The target is a DUF4160 domain-containing protein from Gemmatimonadota, and the sequence used here may be just one domain of it. Its binding site combines a stretch of strand, the adjoining loops and one face of a helix. The binder is a 125-residue nanobody, numbered sequentially along its chain rather than by an antibody scheme.

Target sequence: MPTVLKTAGFIIRVHGPPREHPPPHVHVERGHDELVVIRLGTATSPPSVWAVYRMRNVDVLRAFRLVETHHALIDAAWRRLHG

Starting nanobody: QVQLVESGGGSVQAGGSLRLSCVASGDTDDILAVGWFRQAPGKEREGVAALLPVVRNRYYADSVKGRFTVSLDNAKNTVYLQMNSLKPEDTALYYCAAQRAGVFRPFDPRGYDYWGQGTQVTVSA

Backbone model:
């Protein structure tokens, strides 16, 4: 599973085929068991949290902001893997 | 421990509006999500709207999109549900619910840890 970015203890990963599919999304991991799954934004909607596992609110917010900041890089990585 | 108290329910004619309030008290700092659910007689409880306070994402069931708006007043620890263009099908007991960290599914009641007692909304034809 390709890593797009590692920063501040977070790992942003894009899952490749055949597992997934639309809508475009990323997994942002921290430590052993913290995870937030974020659906990527589009021209008409912002990114949105799809699932949270064992991650505190402050860290969910940090992950979300990282996805917003690096959205273009993540979009490119998603497209490269899916298609 | 978190207590949730709903208010603002009542009777209204179709096409009308109501604003529900959900006031949270207690240990609210780690609330991941607040959701609104409803249950009509003879039906299962269904999710209506949800909000994640820290990232401000909002989620709506298809049946209410464009008619209902969820919002937050952090200063009052209050989540609102503005219900416009009400239909008889919206008649139900409306519940506010809150979830700490875990698996977040906006409209899955099993993920929500705290529940209010509900406020009745009745929409007449």
């Amino acid at each position: 599973m390709p890593t797009v970015l590692k920063t501040a203890g977070f790992i942003i990963r894009v899952h490749g085929p055949p597992r997934e599919h639309p809508p475009p999304h990323v997994h942002v991991e921290r430590g052993h068991d913290e995870l937030v799954v974020i659906r990527l934004g589009t021209a008409t909607s912002p990114p949105s949290v799809w699932a949270v596992y064992r991650m505190r609110n402050v860290d969910v917010l940090r992950a979300f902001r990282l996805v917003e900041t690096h959205h273009a890089l993540i979009d490119a990585a998603w497209r490269r893997l899916h298609g | 421990q978190v207590q949730l108290v709903e208010s603002g329910g009542g009777s209204v004619q179709a096409g009308g509006s109501l604003r529900l309030s959900c006031v949270a008290s207690g240990d609210t700092d780690d609330i991941l999500a607040v959701g609104w659910f409803r249950q009509a007689p003879g039906k299962e409880r269904e999710g209506v709207a949800a909000l994640l306070p820290v990232v401000r994402n909002r989620y709506y069931a298809d049946s209410v999109k464009g008619r209902f708006t969820v919002s937050l007043d952090n200063a009052k620890n209050t989540v609102y549900l503005q219900m416009n263009s009400l239909k008889p099908e919206d008649t139900a007991l409306y519940y506010c619910a809150a979830q700490r960290a875990g698996v977040f599914r906006p409209f899955d009641p099993r993920g929500y840890d705290y529940w209010g007692q509900g406020t009745q909304v009745t929409v007449s034809a």

The site runs from the target's Pro47 to Phe64, with the strand at Ser48 to Tyr53, and all three of the binder's CDR loops reach it. Every structure and outcome here is computed, not measured, and could be mistaken.

## Step 1: L32Y and F104V

The predicted verdict on L32Y with F104V is strongly destabilizing for binding. In the starting design, the binder's Leu32 in CDR1 rests against the target's Val52, while Phe104 in CDR3 only grazes the strand. The variant has no reliable modelled placement, so we cannot tell whether the bulkier tyrosine or the smaller valine is responsible.

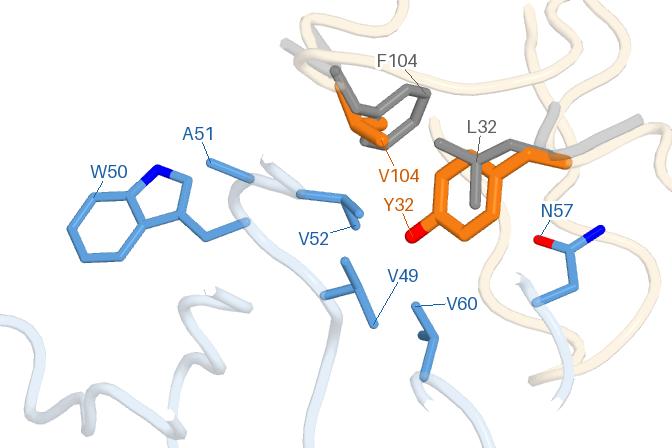
L32Y and F104V near the target's Val49 to Val52, Asn57 and Val60, with old side chains gray, new ones orange and target residues blue. Each close-up shows one of several predicted models, with close polar atoms joined by dashes; the discussion ignores those that don't recur across predictions.

## Step 2: D30N and R105L

Against the running best, still the starting design, D30N with R105L is predicted to lose on binding. Binder position 30 in CDR1 skims the target's Asn57 either way. In CDR3, Arg105 brushes the target's Ala51 and Tyr53, whereas leucine brushes Trp50. Some packing appears elsewhere, so the contacts do not explain the loss, though removing two charges may matter.

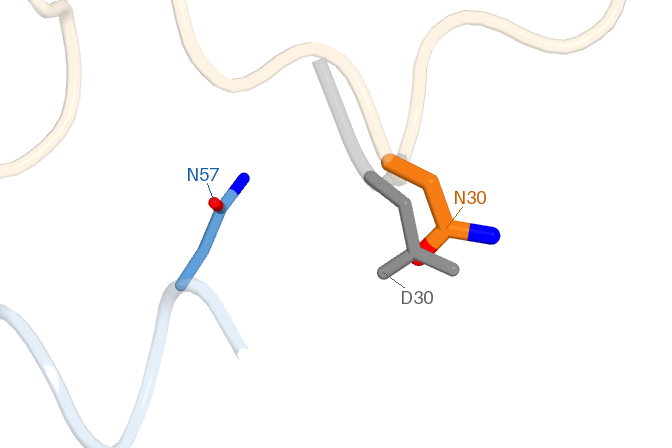
D30N beside the target's Asn57.

## Step 3: D30G and F104Y

After D30G and F104Y, the binder is expected to lose affinity relative to the running best. Both original residues touch the target lightly, and the new complex is too uncertain to read. Glycine could loosen CDR1, or tyrosine's hydroxyl could sit poorly by the largely nonpolar side chains of the strand.

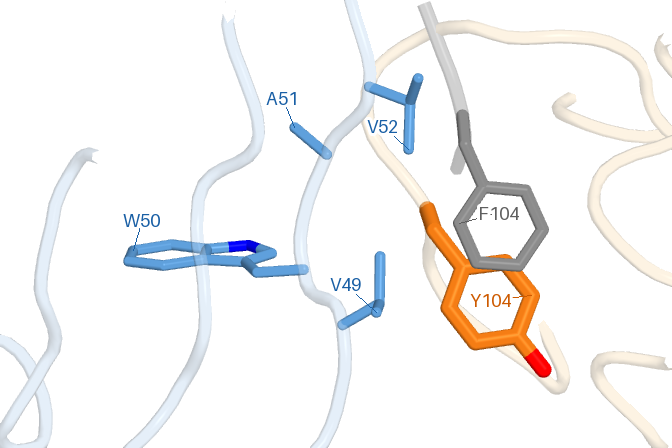
F104Y beside the target's Val49, Trp50, Ala51 and Val52.

## Step 4: Y59M and F104W

Y59M with F104W gives impaired binding in the model. The binder's larger Trp104 lies along the target's Val49 to Val52 and makes a backbone hydrogen bond with Val52, while binder Gly102 pairs with target Arg54.

In CDR2, however, methionine lacks the hydroxyl of Tyr59, and the hydrogen bond to the target's Val49 backbone disappears. So does the one from binder Asn57 to target Pro47. These losses plausibly outweigh the gains in CDR3.

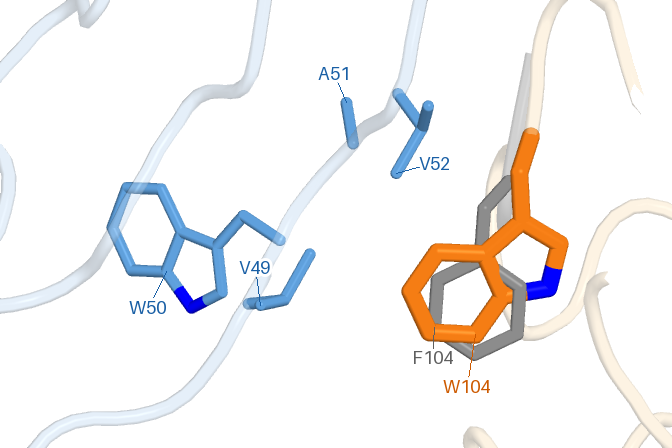
F104W beside the target's Val49 to Val52.

## Step 5: D29S and L32R

The D29S and L32R variant shows no clear predicted gain or loss, and is not carried forward. The binder's Arg32 keeps leucine's contact with the target's Val52 and adds hydrogen bonds to the target's Met55 backbone and Asn57. Ser29, also in CDR1, gives up aspartate's faint contact with that asparagine. The substitutions may offset each other, or the new bonds may only repay the cost of drawing arginine out of water.

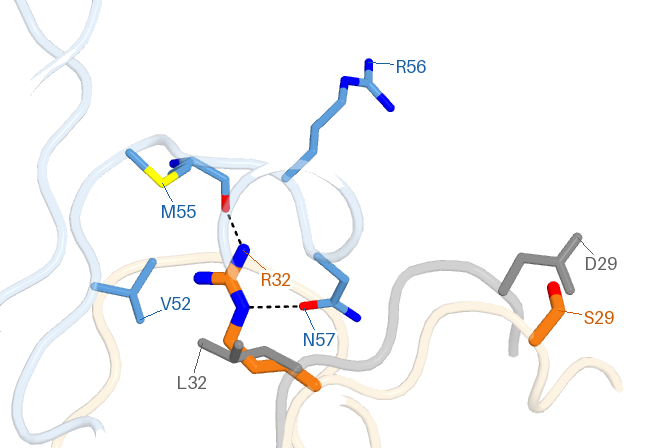
L32R and D29S near the target's Val52, Met55, Arg56 and Asn57.

## Step 6: N57L and V103I

With N57L and V103I applied, predicted binding is sharply reduced. The binder's own Asn57, in CDR2, lies against the target's Ser48 and hydrogen-bonds to the backbone of Pro47 and Val49. Binder Val103 pairs backbones with target Val52 and leans on Tyr53. No dependable pose emerges for the variant. Leucine's inability to make side-chain hydrogen bonds is a likely cause, though the larger isoleucine could contribute.

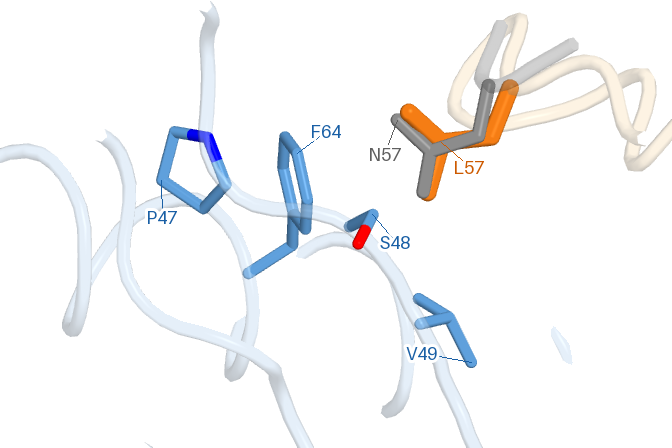
N57L near the target's Pro47, Ser48, Val49 and Phe64.

## Step 7: N57V and G102W

N57V with G102W is computed to be strongly destabilizing for binding. Valine removes the binder's hydrogen-bonding amide at position 57. Tryptophan adds a large ring system in CDR3, where Gly102 passes lightly over the target's Val52 to Arg54. The model cannot place this variant with confidence, and either lost bonds or crowding could be why.

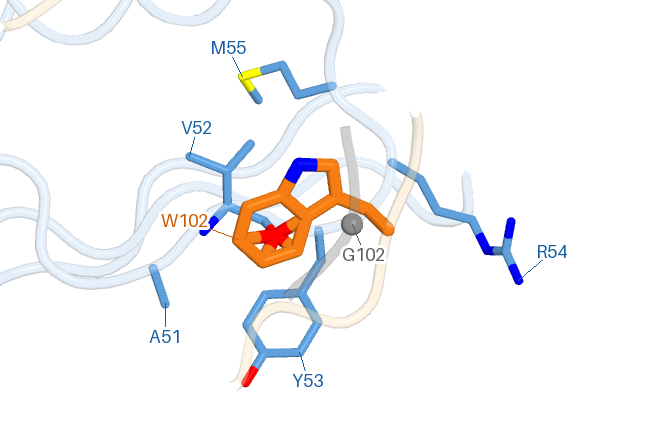
G102W beside the target's Ala51 to Met55.

## Step 8: N57F and F104W

Against the running best, N57F with F104W likely loses by a wide predicted margin. Again there is no trustworthy pose. The binder accommodated Trp104 in step 4, so suspicion falls on Phe57, whose ring cannot replace asparagine's bonds to the target backbone.

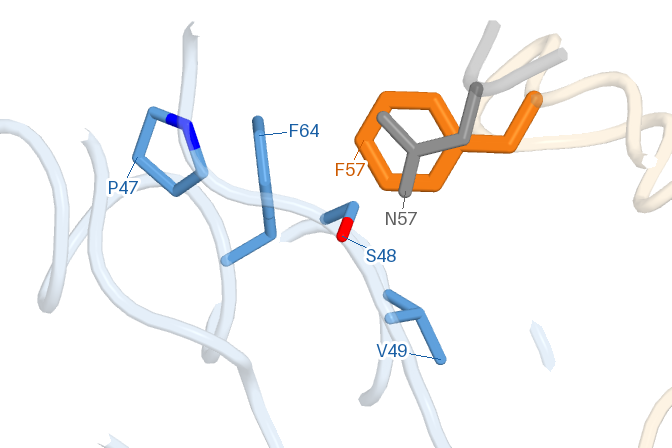
N57F near the target's Pro47, Ser48, Val49 and Phe64.

## Step 9: L52F and R105S

After L52F and R105S, the binder shows a predicted loss in affinity. Its Leu52 in CDR2 sits against the target's Val49, and phenylalanine extends that contact to Val52 and Val60. Ser105 loses arginine's light touch on the strand. The ring may fit less comfortably than its reach suggests, or the arginine, also replaced in step 2, may matter more than it appears to.

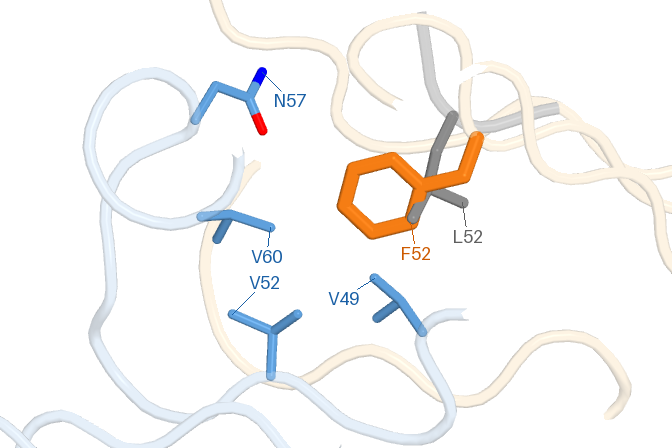
L52F among the target's Val49, Val52, Asn57 and Val60.

## Step 10: L32K and F104L

The model gives improved binding for L32K with F104L, and this becomes the running best. The binder's Lys32 keeps the contact with target Val52, lies against target Asn57, and hydrogen-bonds to both that residue and the Met55 backbone. A long hydrocarbon stem with a polar tip seems well suited to this mixed surface.

Binder Leu104 settles against the target's Val49 and Trp50, pairing backbones with Trp50. Binder Asp30 gains a bond to the target's Asn57 backbone, although Tyr59 loses its bond to Val49. Either substitution, or both, could drive the gain.

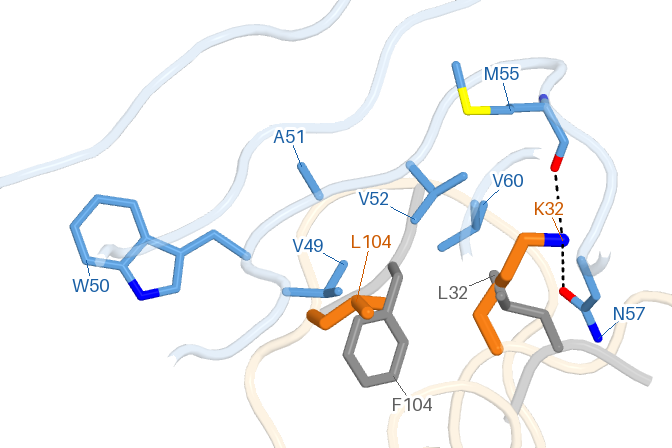
L32K and F104L near the target's Val49 to Val52, Met55, Asn57 and Val60.

## Step 11: I31V and L104F

The I31V and L104F variant is predicted to bind worse and is dropped. Binder position 31 in CDR1 keeps its backbone hydrogen bond to the target's Asn57, but neighboring Asp30 loses its own. Restored Phe104 only skims the strand, without leucine's packing or backbone bond. That suggests leucine fits better here, though I31V may share the blame.

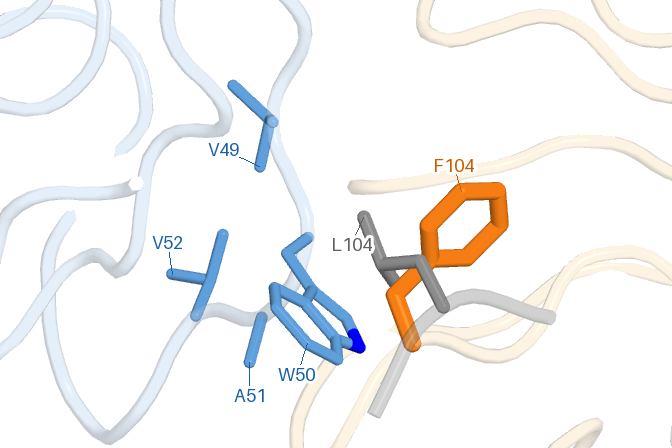
L104F beside the target's Val49 to Val52.

## Step 12: N57R and L104D

With N57R and L104D applied, binding is expected to be greatly reduced. The binder's position in the complex becomes uncertain. Arginine can donate hydrogen bonds but may be too long for asparagine's place beside the target backbone. Aspartate puts a charge where leucine met the target's Val49 and Trp50, which is also likely to be costly.

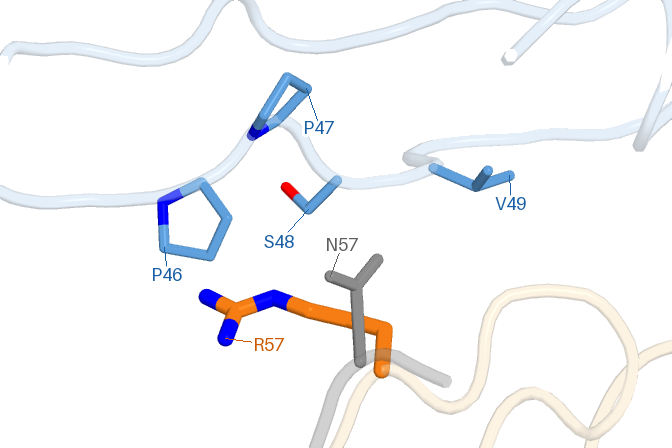
N57R near the target's Pro46 to Val49.

## Step 13: D30N and K32L

The computed verdict on D30N with K32L is destabilizing for binding. The binder's Asp30 lay against the target's Arg56, a potentially favorable pairing of charges, and bonded to the Asn57 backbone. Asparagine only brushes those residues. Binder Leu32 retains the contact with target Val52 but neither of lysine's hydrogen bonds, and Leu104 loses its packing too. Together, these changes suggest that the polar contacts of CDR1 help seat the binder.

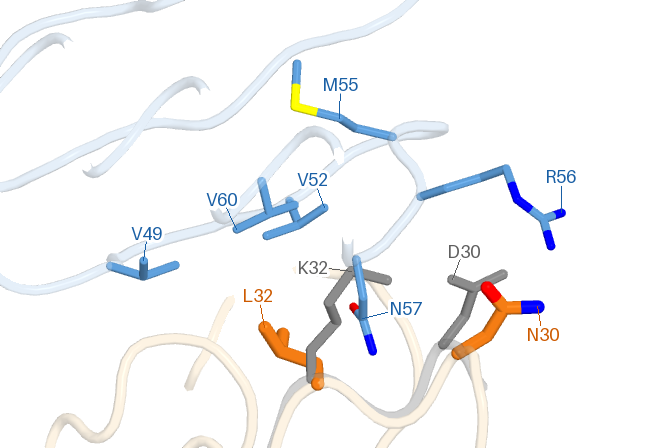
K32L and D30N near the target's Val52, Met55, Arg56 and Asn57.

## Step 14: Q99I and L104W

Against the running best, Q99I with L104W is predicted to win, and both are carried forward. The binder's Trp104 trades leucine's contacts at target Val49 and Trp50 for packing and a backbone hydrogen bond at Val52. Position 99, also in CDR3, has no lasting target contact before or after, so any effect is probably indirect.

In CDR2, the binder's Val54 and Val55 gain contacts with the target's Val60 and Leu61, and Tyr59 recovers its bond to Val49. Binder Asp29 and Asp30 lose bonds to target Asn57. Unlike step 4, tryptophan now comes with Tyr59 intact, which may help explain the different result.

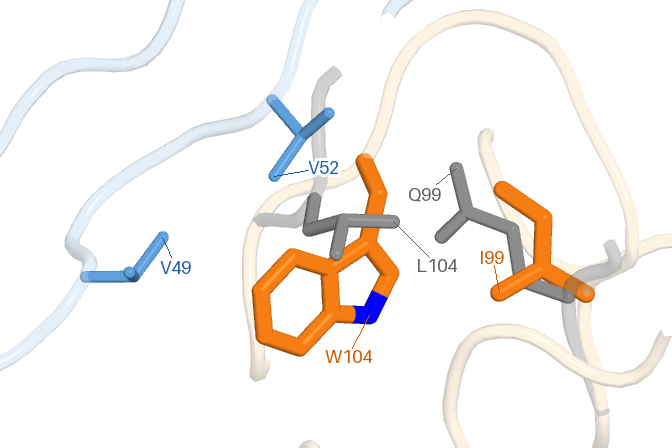
L104W and Q99I, with the old binder laid onto the new pose and the target's Val49 and Val52 drawn.

## Step 15: L52V and Y59R

After L52V and Y59R, the binder shows a large predicted loss in affinity. The smaller valine still touches the target's Val49. Arg59, however, loses tyrosine's packing and hydrogen bond there and merely grazes Trp50. The binder's Gly102 and Trp104 also lose their backbone bonds to the target, despite small gains elsewhere. As in step 4, replacing Tyr59 looks costly, though it is not tested alone.

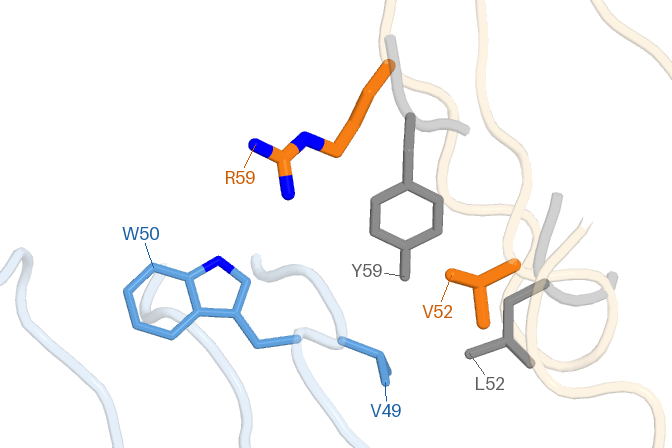
Y59R and L52V near the target's Val49 and Trp50.

## Step 16: P109L and D113Q

P109L with D113Q gives improved binding in the model and becomes the running best. Neither CDR3 position holds a contact with the target before or after, so contacts do not explain the gain. Removing a rigid proline and a negative charge might change how the loop sits.

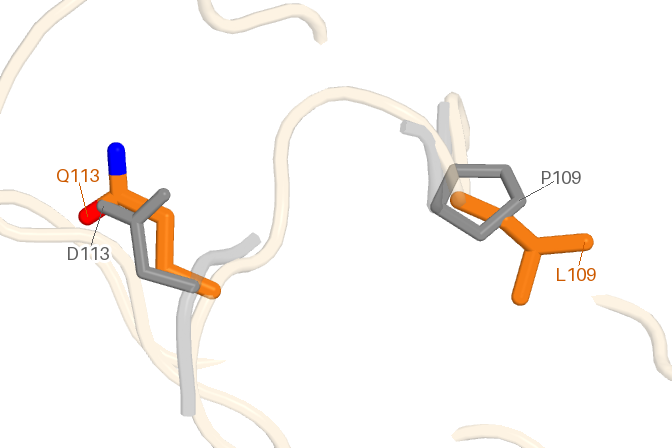
P109L and D113Q, with no target residue close enough to be drawn.

## The resulting design

The overall best is the design from step 16, carrying L32K, Q99I, F104W, P109L and D113Q. It is predicted to bind far better than the starting nanobody, with a confidently modelled interface.

Final sequence: QVQLVESGGGSVQAGGSLRLSCVASGDTDDIKAVGWFRQAPGKEREGVAALLPVVRNRYYADSVKGRFTVSLDNAKNTVYLQMNSLKPEDTALYYCAAIRAGVWRPFDLRGYQYWGQGTQVTVSA

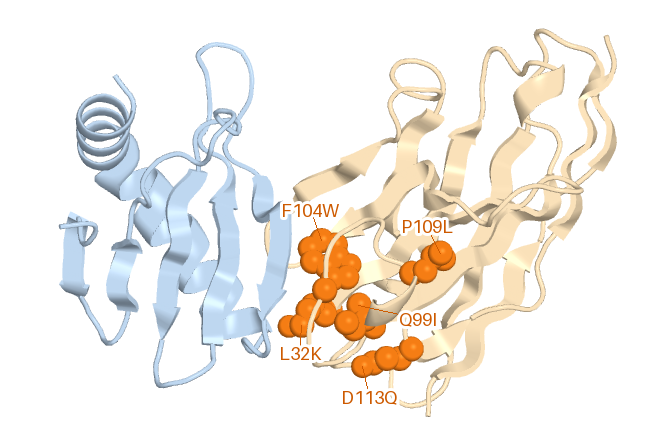
The whole final complex, with the target pale blue, the binder pale orange and side chains that differ from the start as orange spheres.

## What this target wants

The predictions favor a binder that hydrogen-bonds to the target's exposed backbone while covering the nonpolar side chains nearby. In CDR2, that means a compact amide at Asn57 and a hydroxyl-bearing ring at Tyr59, both bonding to the target's Val49. Aliphatic side chains fill in around them, with binder Leu52 on Val49, and binder Val54 and Val55 on the helix at Val60, Leu61 and Phe64.

In CDR1, they favor a long side chain with a polar tip, Lys32, which spans the target's Val52, Met55 and Asn57 while the binder's Ile31 backbone also holds that asparagine. In CDR3, they favor Gly102 and a large, mostly nonpolar Trp104, pairing backbones with the target's Arg54 and Val52. Binder Val103 and Arg105 engage the target's Tyr53.

The predictions disfavor replacing the binder's Asn57 above all, and also Tyr59, Asp30 or Arg105. Bulk at position 102 and a negative charge at 104 look risky too. Because substitutions always came in pairs, these preferences are inferences, firmest where a pattern recurs with different partners.